Substitutions in a helical minibinder against a bacterial cupin

The binder covered a largely hydrophobic surface, formed mostly by β-strands, on a bacterial Cupin 2 conserved barrel domain-containing protein. The starting design, an 85-residue minibinder, laid its first two helices across this surface.

Target sequence: MKIYRAKEAILQPREGYQLGILAEVQLSQDVSSVGFFRPQIPPRGKVGGHYHEEVVEFMFFPKKARIRCGSEIFDVAEGDIAVFHPGELHEVMAGDEGISPLVVKLPNNPKDKKAP

Starting binder sequence: NQELMELFIIEMLKFFGSIRKKIPKEYLDEYDRLMVREMPKYLQRLAKSGDPEEARELMREMKKEFVKQVSENFGVDIELDEDDQ

The two are predicted to dock like this:
């Protein structure tokens, strides 16, 4: 049994926010790993635009926020799930209260984060 | 099988989100911690699965197990639909 405690998350500074790393899980020796993250985006902060070459990114929104995908902006509501496939340039923009979405990455590849 | 894993992740997040709407606001942080704690366990079990039928059964088991924990921790009645029983 293992407990993944939020207060034990590894906080890594990023430009304009902090990344909470909650779990990095090897599923099996022959299967892709998966990563679990909770970026802590301050009020009116953002996760700057990026894309992945291999990673599929799932994002669960516990609050309202806005996302950009390519050149379009979308409002997301509490409970919404966004899925960003490889090649999709995306950005997350917090409202006045900030937001800490749950992020799942398949596979877990920290080096697979590309700037435009 | 990445497609099976993607579908499972989406369905888990939808399910956890639907239950989240029934959780009193003062317990949402604790609920979110439970969700984060349980999701990796189910993905590890799925990784041992070899086919979609085992994945569907695992999803049914996951929903039943998670509802029990929610009921125990938060005192909320949650009904699973017929497909999940």
């Amino acid at each position: 049994m293992k407990i993944y405690r939020a207060k034990e998350a590894i906080l890594q500074p990023r430009e304009g926010y902090q990344l909470g790393i909650l779990a990095e899980v090897q599923l099996s020796q022959d299967v892709s790993s998966v990563g679990f993250f909770r970026p802590q985006i301050p009020p009116r902060g953002k996760v700057g635009g990026h894309y992945h070459e291999e990673v599929v990114e799932f994002m669960f929104f516990p609050k309202k926020a806005r996302i950009r995908c390519g050149s379009e902006i979308f409002d997301v509501a509490e409970g919404d799930i966004a899925v960003f496939h490889p090649g999709e340039l995306h950005e997350v923009m917090a409202g006045d209260e900030g937001i800490s979405p749950l992020v799942v990455k398949l596979p877990n590849n920290p080096k697979d984060k590309k700037a435009p | 099988n990445q497609e099976l894993m993607e579908l499972f992740i989406i369905e888990m997040l939808k399910f956890f989100g639907s239950i989240r709407k029934k959780i009193p606001k003062e317990y949402l942080d604790e609920y979110d911690r439970l969700m984060v704690r349980e999701m990796p366990k189910y993905l590890q079990r799925l990784a041992k699965s070899g086919d979609p039928e085992e994945a569907r059964e695992l999803m049914r088991e996951m929903k039943k197990e998670f509802v029990k924990q929610v009921s125990e921790n938060f005192g909320v009645d949650i009904e699973l639909d017929e497909d999940d029983q």

All structures and all gains or losses in binding were computational predictions, untested by experiment. At each step, substitutions were made in the running best, initially the starting binder.

Step 1. R20F replaced a helix 1 arginine that lay against target F60 and P62 and formed a salt bridge with target E78. Predicted binding was essentially unchanged, and the substitution was not kept. The phenylalanine touched the same residues, while the pose shifted and binder L43 left target F36. Aromatic packing may have offset the lost salt bridge.

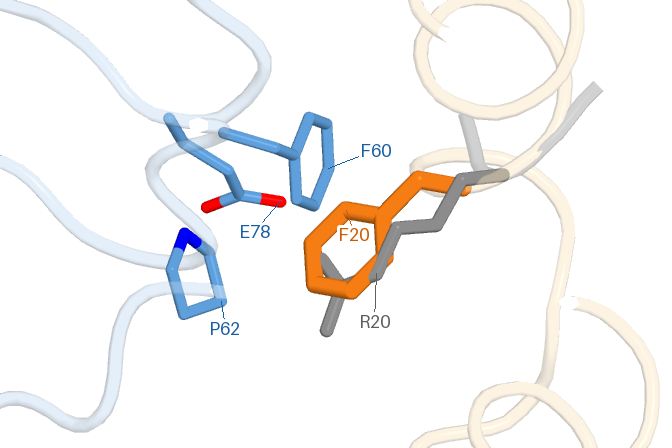
R20F beside target F60, P62 and E78, with the old side chain in gray, the new one in orange and target residues in blue. Dashes in these pictures mark polar contacts in a single prediction; the text counts only contacts that most of the models share.

Step 2. A47S added a hydroxyl to a helix 2 alanine that rested on target L27. It was expected neither to help nor to hurt, so the alanine stayed. In a shifted pose, the serine only grazed target S28 and V31, suggesting that the original contact contributed little.

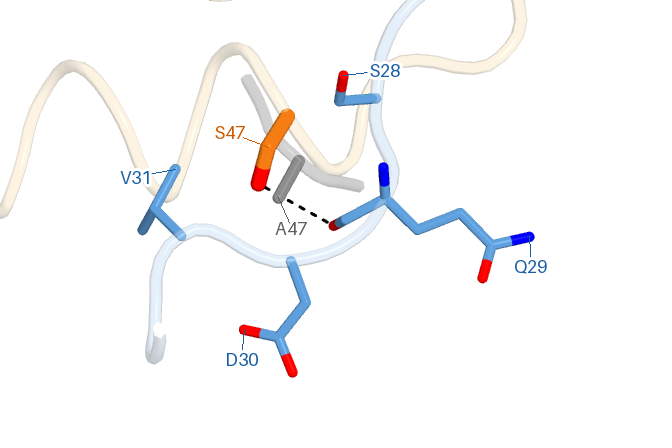
A47S near target S28, Q29, D30 and V31, with the old binder superimposed on the new pose.

Step 3. V36M lengthened a helix 2 side chain that contacted target L22 and L102. The substitution was predicted to strengthen binding, and the variant became the running best. The binder shifted, and the methionine lay against target R38 and L102. Its flexible chain probably followed this surface better than the short, branched valine.

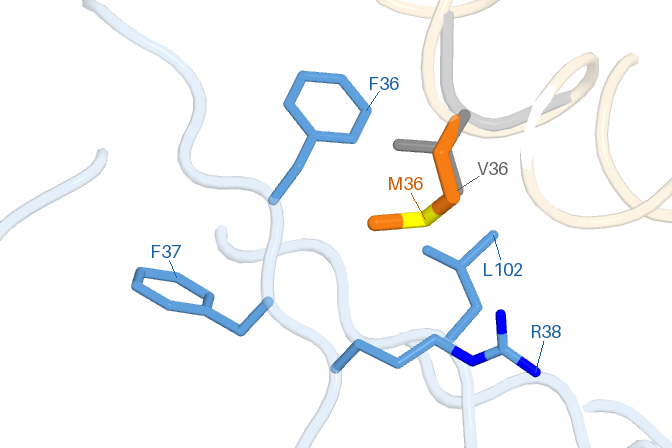
V36M near target F36, F37, R38 and L102, with the old binder superimposed on the new pose.

Step 4. N1S+L4Q+P52D+R60K altered the N-terminus and helices 1 and 3. Binder N1 had brushed target Q29, L4 had touched target L27, P52 had touched target A23, and R60 had no stable partner. The set was predicted to weaken binding and was dropped. None of the new residues held a contact. Trading two nonpolar contacts for polar side chains was a plausible cause, although no substitution was tested alone.

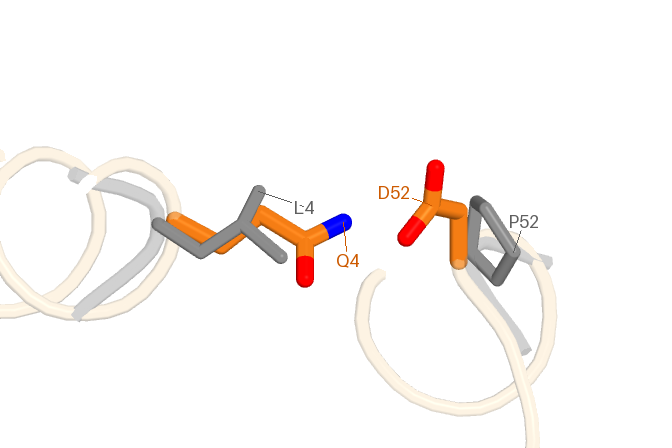
L4Q and P52D, with the old binder superimposed on the new pose and no target residue near enough to draw.

Step 5. R56K exchanged a helix 3 arginine that only just reached target A23. No appreciable change in binding was predicted, and the running best stood. The lysine made no lasting contact, the pose shifted, and binder M5 lost target V31. These contacts appeared dispensable.

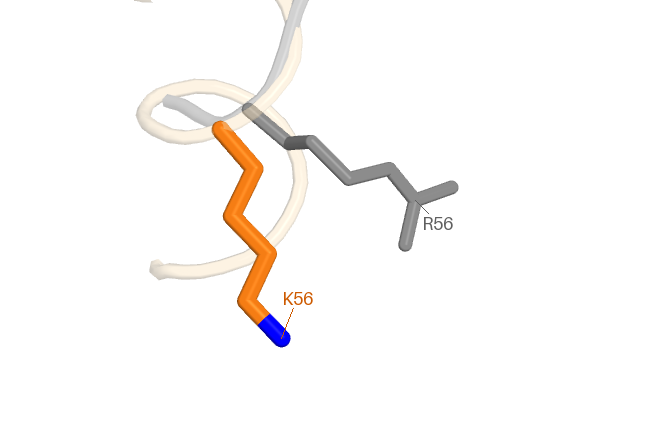
R56K, with the old binder superimposed on the new pose and no target residue near enough to draw.

Step 6. R60S shortened a helix 3 residue that had no persistent contact with the target. The expected effect was neutral, and the arginine was retained. The serine also lacked a partner, consistent with a position outside the interface.

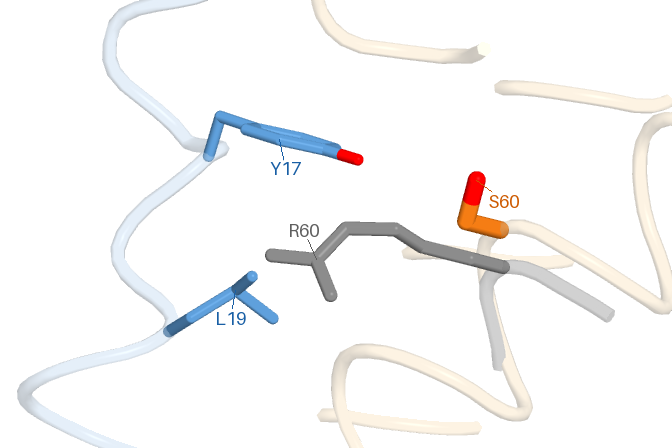
R60S with target Y17 and L19.

Step 7. L13F put an aromatic ring in place of a helix 1 leucine that touched target I81. This was expected to help and was carried forward with V36M. The phenylalanine reached target F58, F60, I81, L102 and V104, probably filling a hydrophobic hollow that leucine had only partly occupied. Elsewhere, binder D32 met target L102, and binder D29 formed a salt bridge with target R38, which also came near the like charge of binder R33.

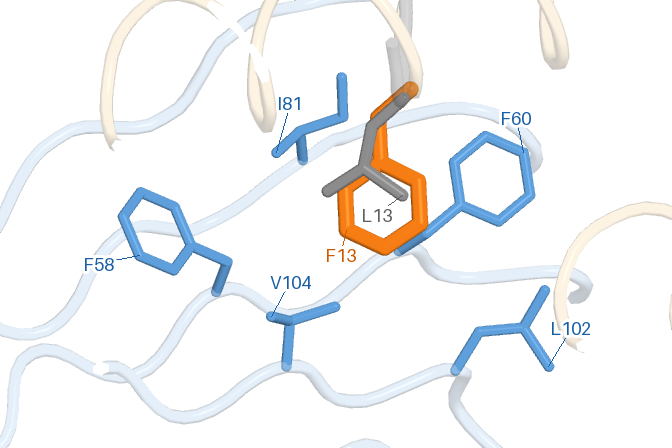
L13F with target F58, F60, I81, L102 and V104.

Step 8. Q44E placed a negative charge at a helix 2 position that then had no stable target contact. Predicted binding stayed level, and the substitution was set aside. The glutamate likewise found no partner, which probably explained the lack of effect.

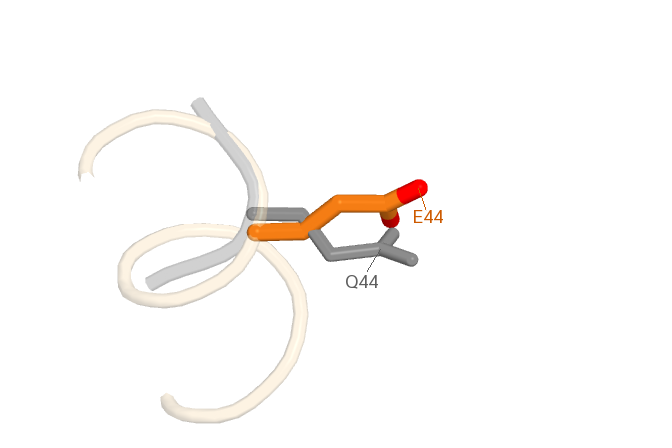
Q44E, with no target residue near enough to draw.

Step 9. D32L replaced the helix 2 aspartate lying against target L102. It was predicted to weaken binding greatly and was rejected. The leucine touched target R38, P62 and L102 in a shifted pose, while binder R20 moved its packing from target P62 to E78. The contacts did not clearly explain so large a loss, although removing a negative charge near target R38 may have contributed.

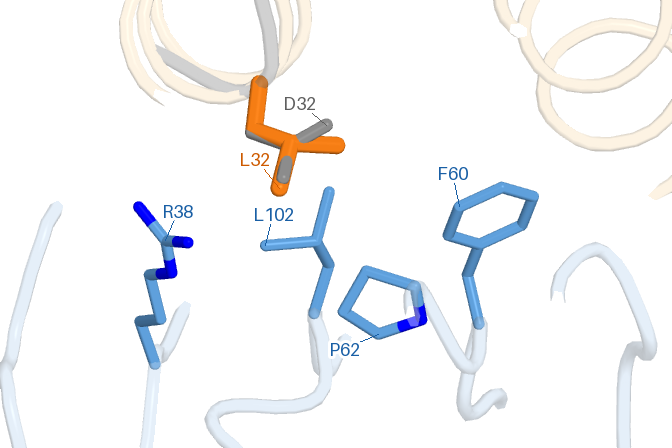
D32L near target R38, F60, P62 and L102, with the old binder superimposed on the new pose.

Step 10. L4R+I9F+E11Y+D83E changed three helix 1 residues and one in the tail. Only binder I9 had steady contacts, with target F58 and V104. The combination was predicted to leave binding about the same and was not adopted. Binder F9 added target V34 and F36, while R4 skimmed target L22 and Y11 skimmed target P13 and E15. As the pose shifted, binder E6 and K14 gained hydrogen bonds to target H85 and the target R5 backbone, respectively, but binder F13 lost target F58. Gains and losses may have cancelled.

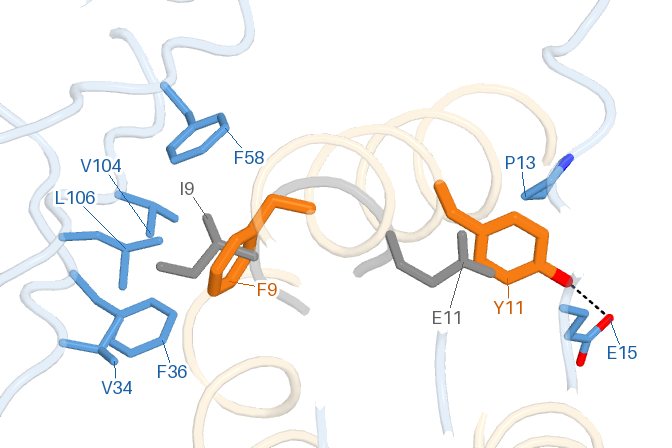
I9F and E11Y with target P13, E15, V34, F36, F58, V104 and L106.

Step 11. L7F+K21R+R33F+L43I spanned both interface helices. Binder L7 had touched target Y17, K21 had grazed target A6, R33 had sat near target R38, and L43 had rested on target F36. The set was expected to make little difference and was not kept. In a shifted pose, binder F7 and R21 held no contacts, F33 met target A6, and I43 stayed on target F36. Any relief of charge repulsion was perhaps offset by lost contacts, including the salt bridge from binder D29.

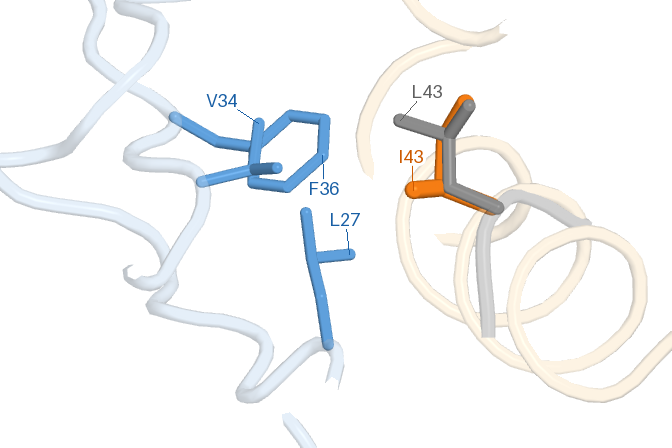
L43I near target L27, V34 and F36, with the old binder superimposed on the new pose.

Step 12. R33D+R37N+P40I+L43V ran along helix 2, where R33 lay near target R38, R37 had no stable partner, and P40 and L43 touched target F36. The set was predicted to strengthen binding and entered the running best. Binder D33 and N37 hydrogen-bonded to the target backbone at A6 and Y4, respectively. Binder I40 covered target Y4, A23 and F36, and V43 covered target V25, V34 and F36. The pose shifted and some contacts were lost, again including the binder D29 salt bridge. Hydrogen bonding, broader packing, reduced repulsion and removal of a mid-helix proline could each have contributed, but their effects were not separated.

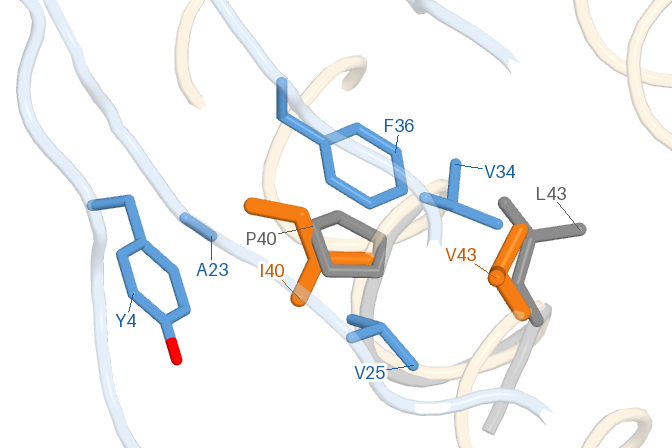
L43V and P40I near target Y4, A23, V25, V34 and F36, with the old binder superimposed on the new pose.

Step 13. F13Y+D32E+M35N+N37D altered four interface residues. Binder F13 had occupied the hydrophobic hollow, D32 had touched target L102, M35 had touched target F60 and L102, and N37 had engaged target I3 and Y4. The set was expected to hurt severely and was discarded. The variant could not be placed reliably, so its contacts were unknown. Polar groups at binder positions 13 and 35 may have been costly to bury, but no single cause was isolated.

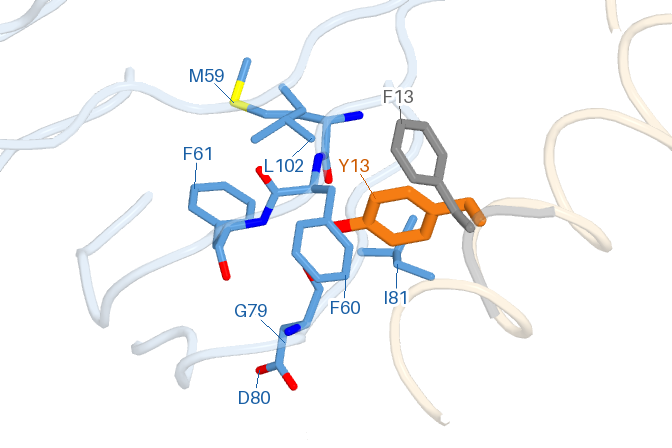
F13Y near target M59, F60, F61, G79, D80, I81 and L102, with the variant superimposed on the earlier pose.

Step 14. I9R introduced a positive charge where the helix 1 isoleucine met target F58 and V104. This was predicted to weaken binding sharply, and the isoleucine stayed. No dependable bound arrangement emerged. The nonpolar patch, which had accommodated phenylalanine, probably could not compensate a charged group for its loss of water.

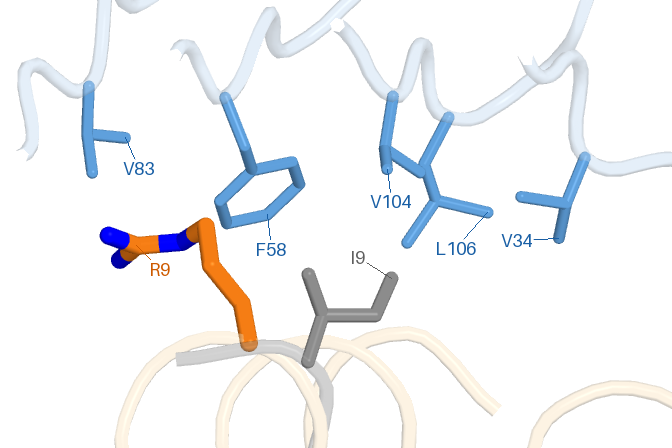
I9R near target V34, F58, V83, V104 and L106, with the variant superimposed on the earlier pose.

Step 15. E6T+I9F+I40L+A47Y involved both interface helices. Binder E6 had touched target F58; I9, target F58 and V104; I40, target Y4, A23 and F36; and A47, target L27. The combination was expected to hurt and was dropped. All these contacts persisted, binder F9 added target V34 and F36, and binder Q44 gained a hydrogen bond to the target Q26 backbone. The contacts therefore did not explain the result.

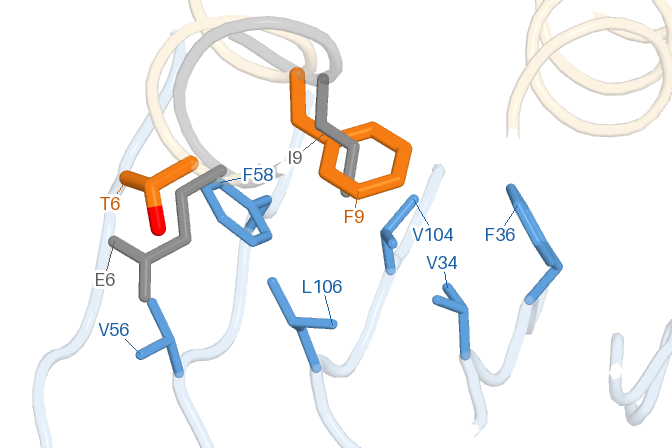
I9F and E6T with target V34, F36, V56, F58, V104 and L106.

Step 16. F13W+M35A+Q44E+S71Q affected all three helices. Binder F13 had sat in the hollow, M35 on target F60 and L102, and Q44 on target V25, while S71 had no steady partner. Binding was predicted to weaken greatly, and the running best stood. The tryptophan exchanged target F58 for M59, binder A35 held no contact, and binder I9, M36 and V43 each lost some packing. An oversized ring, a gap left by the methionine, or both may have been responsible.

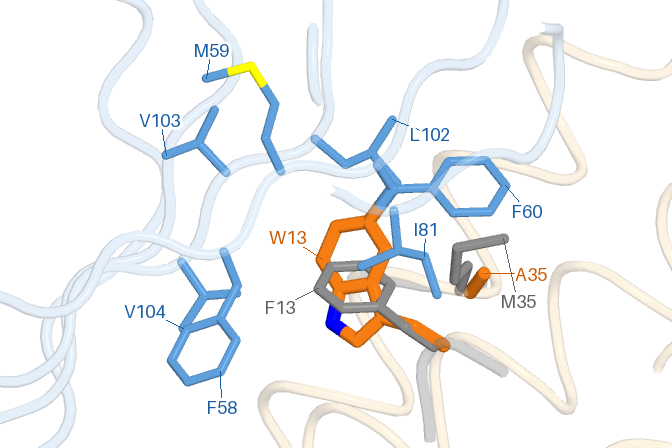
F13W and M35A with target F58, M59, F60, I81, L102, V103 and V104.

The best design overall came from step 12 and carried L13F+R33D+V36M+R37N+P40I+L43V. It was predicted to bind far more strongly than the start, with a confidently modelled interface.

Final binder sequence: NQELMELFIIEMFKFFGSIRKKIPKEYLDEYDDLMMNEMIKYVQRLAKSGDPEEARELMREMKKEFVKQVSENFGVDIELDEDDQ

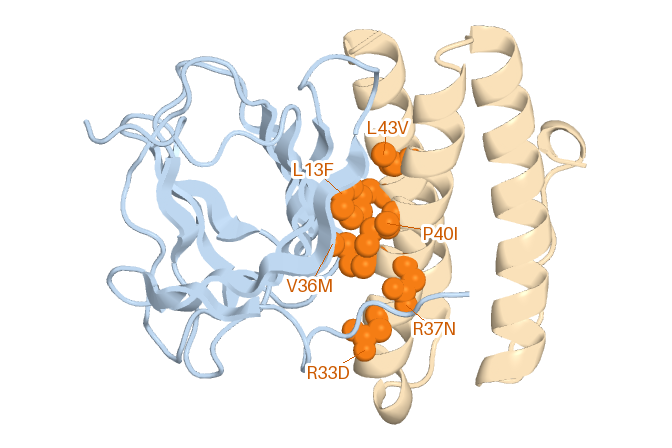
The final complex, with the target in pale blue, the binder in pale orange and side chains that differ from the start as orange spheres.

For this target, the predictions favored a nonpolar core: phenylalanine at binder position 13 among target F58, F60, I81, L102 and V104, methionine at 36 against target L102, and a hydrophobic residue such as isoleucine at 9. Binder I10 and M35 extended this core. As a group, the predictions also favored branched aliphatic residues at binder positions 40 and 43 over target F36, with aspartate at 33 and asparagine at 37 hydrogen-bonding to the target's N-terminal backbone.

The predictions disfavored arginine at binder position 9 and leucine in place of aspartate at 32. Less certainly, they disfavored tyrosine or tryptophan at 13 combined with a shorter residue at 35, which were tested only in larger sets. Single substitutions at binder positions 20, 44, 47, 56 and 60 made little predicted difference, and added contacts alone did not ensure stronger predicted binding.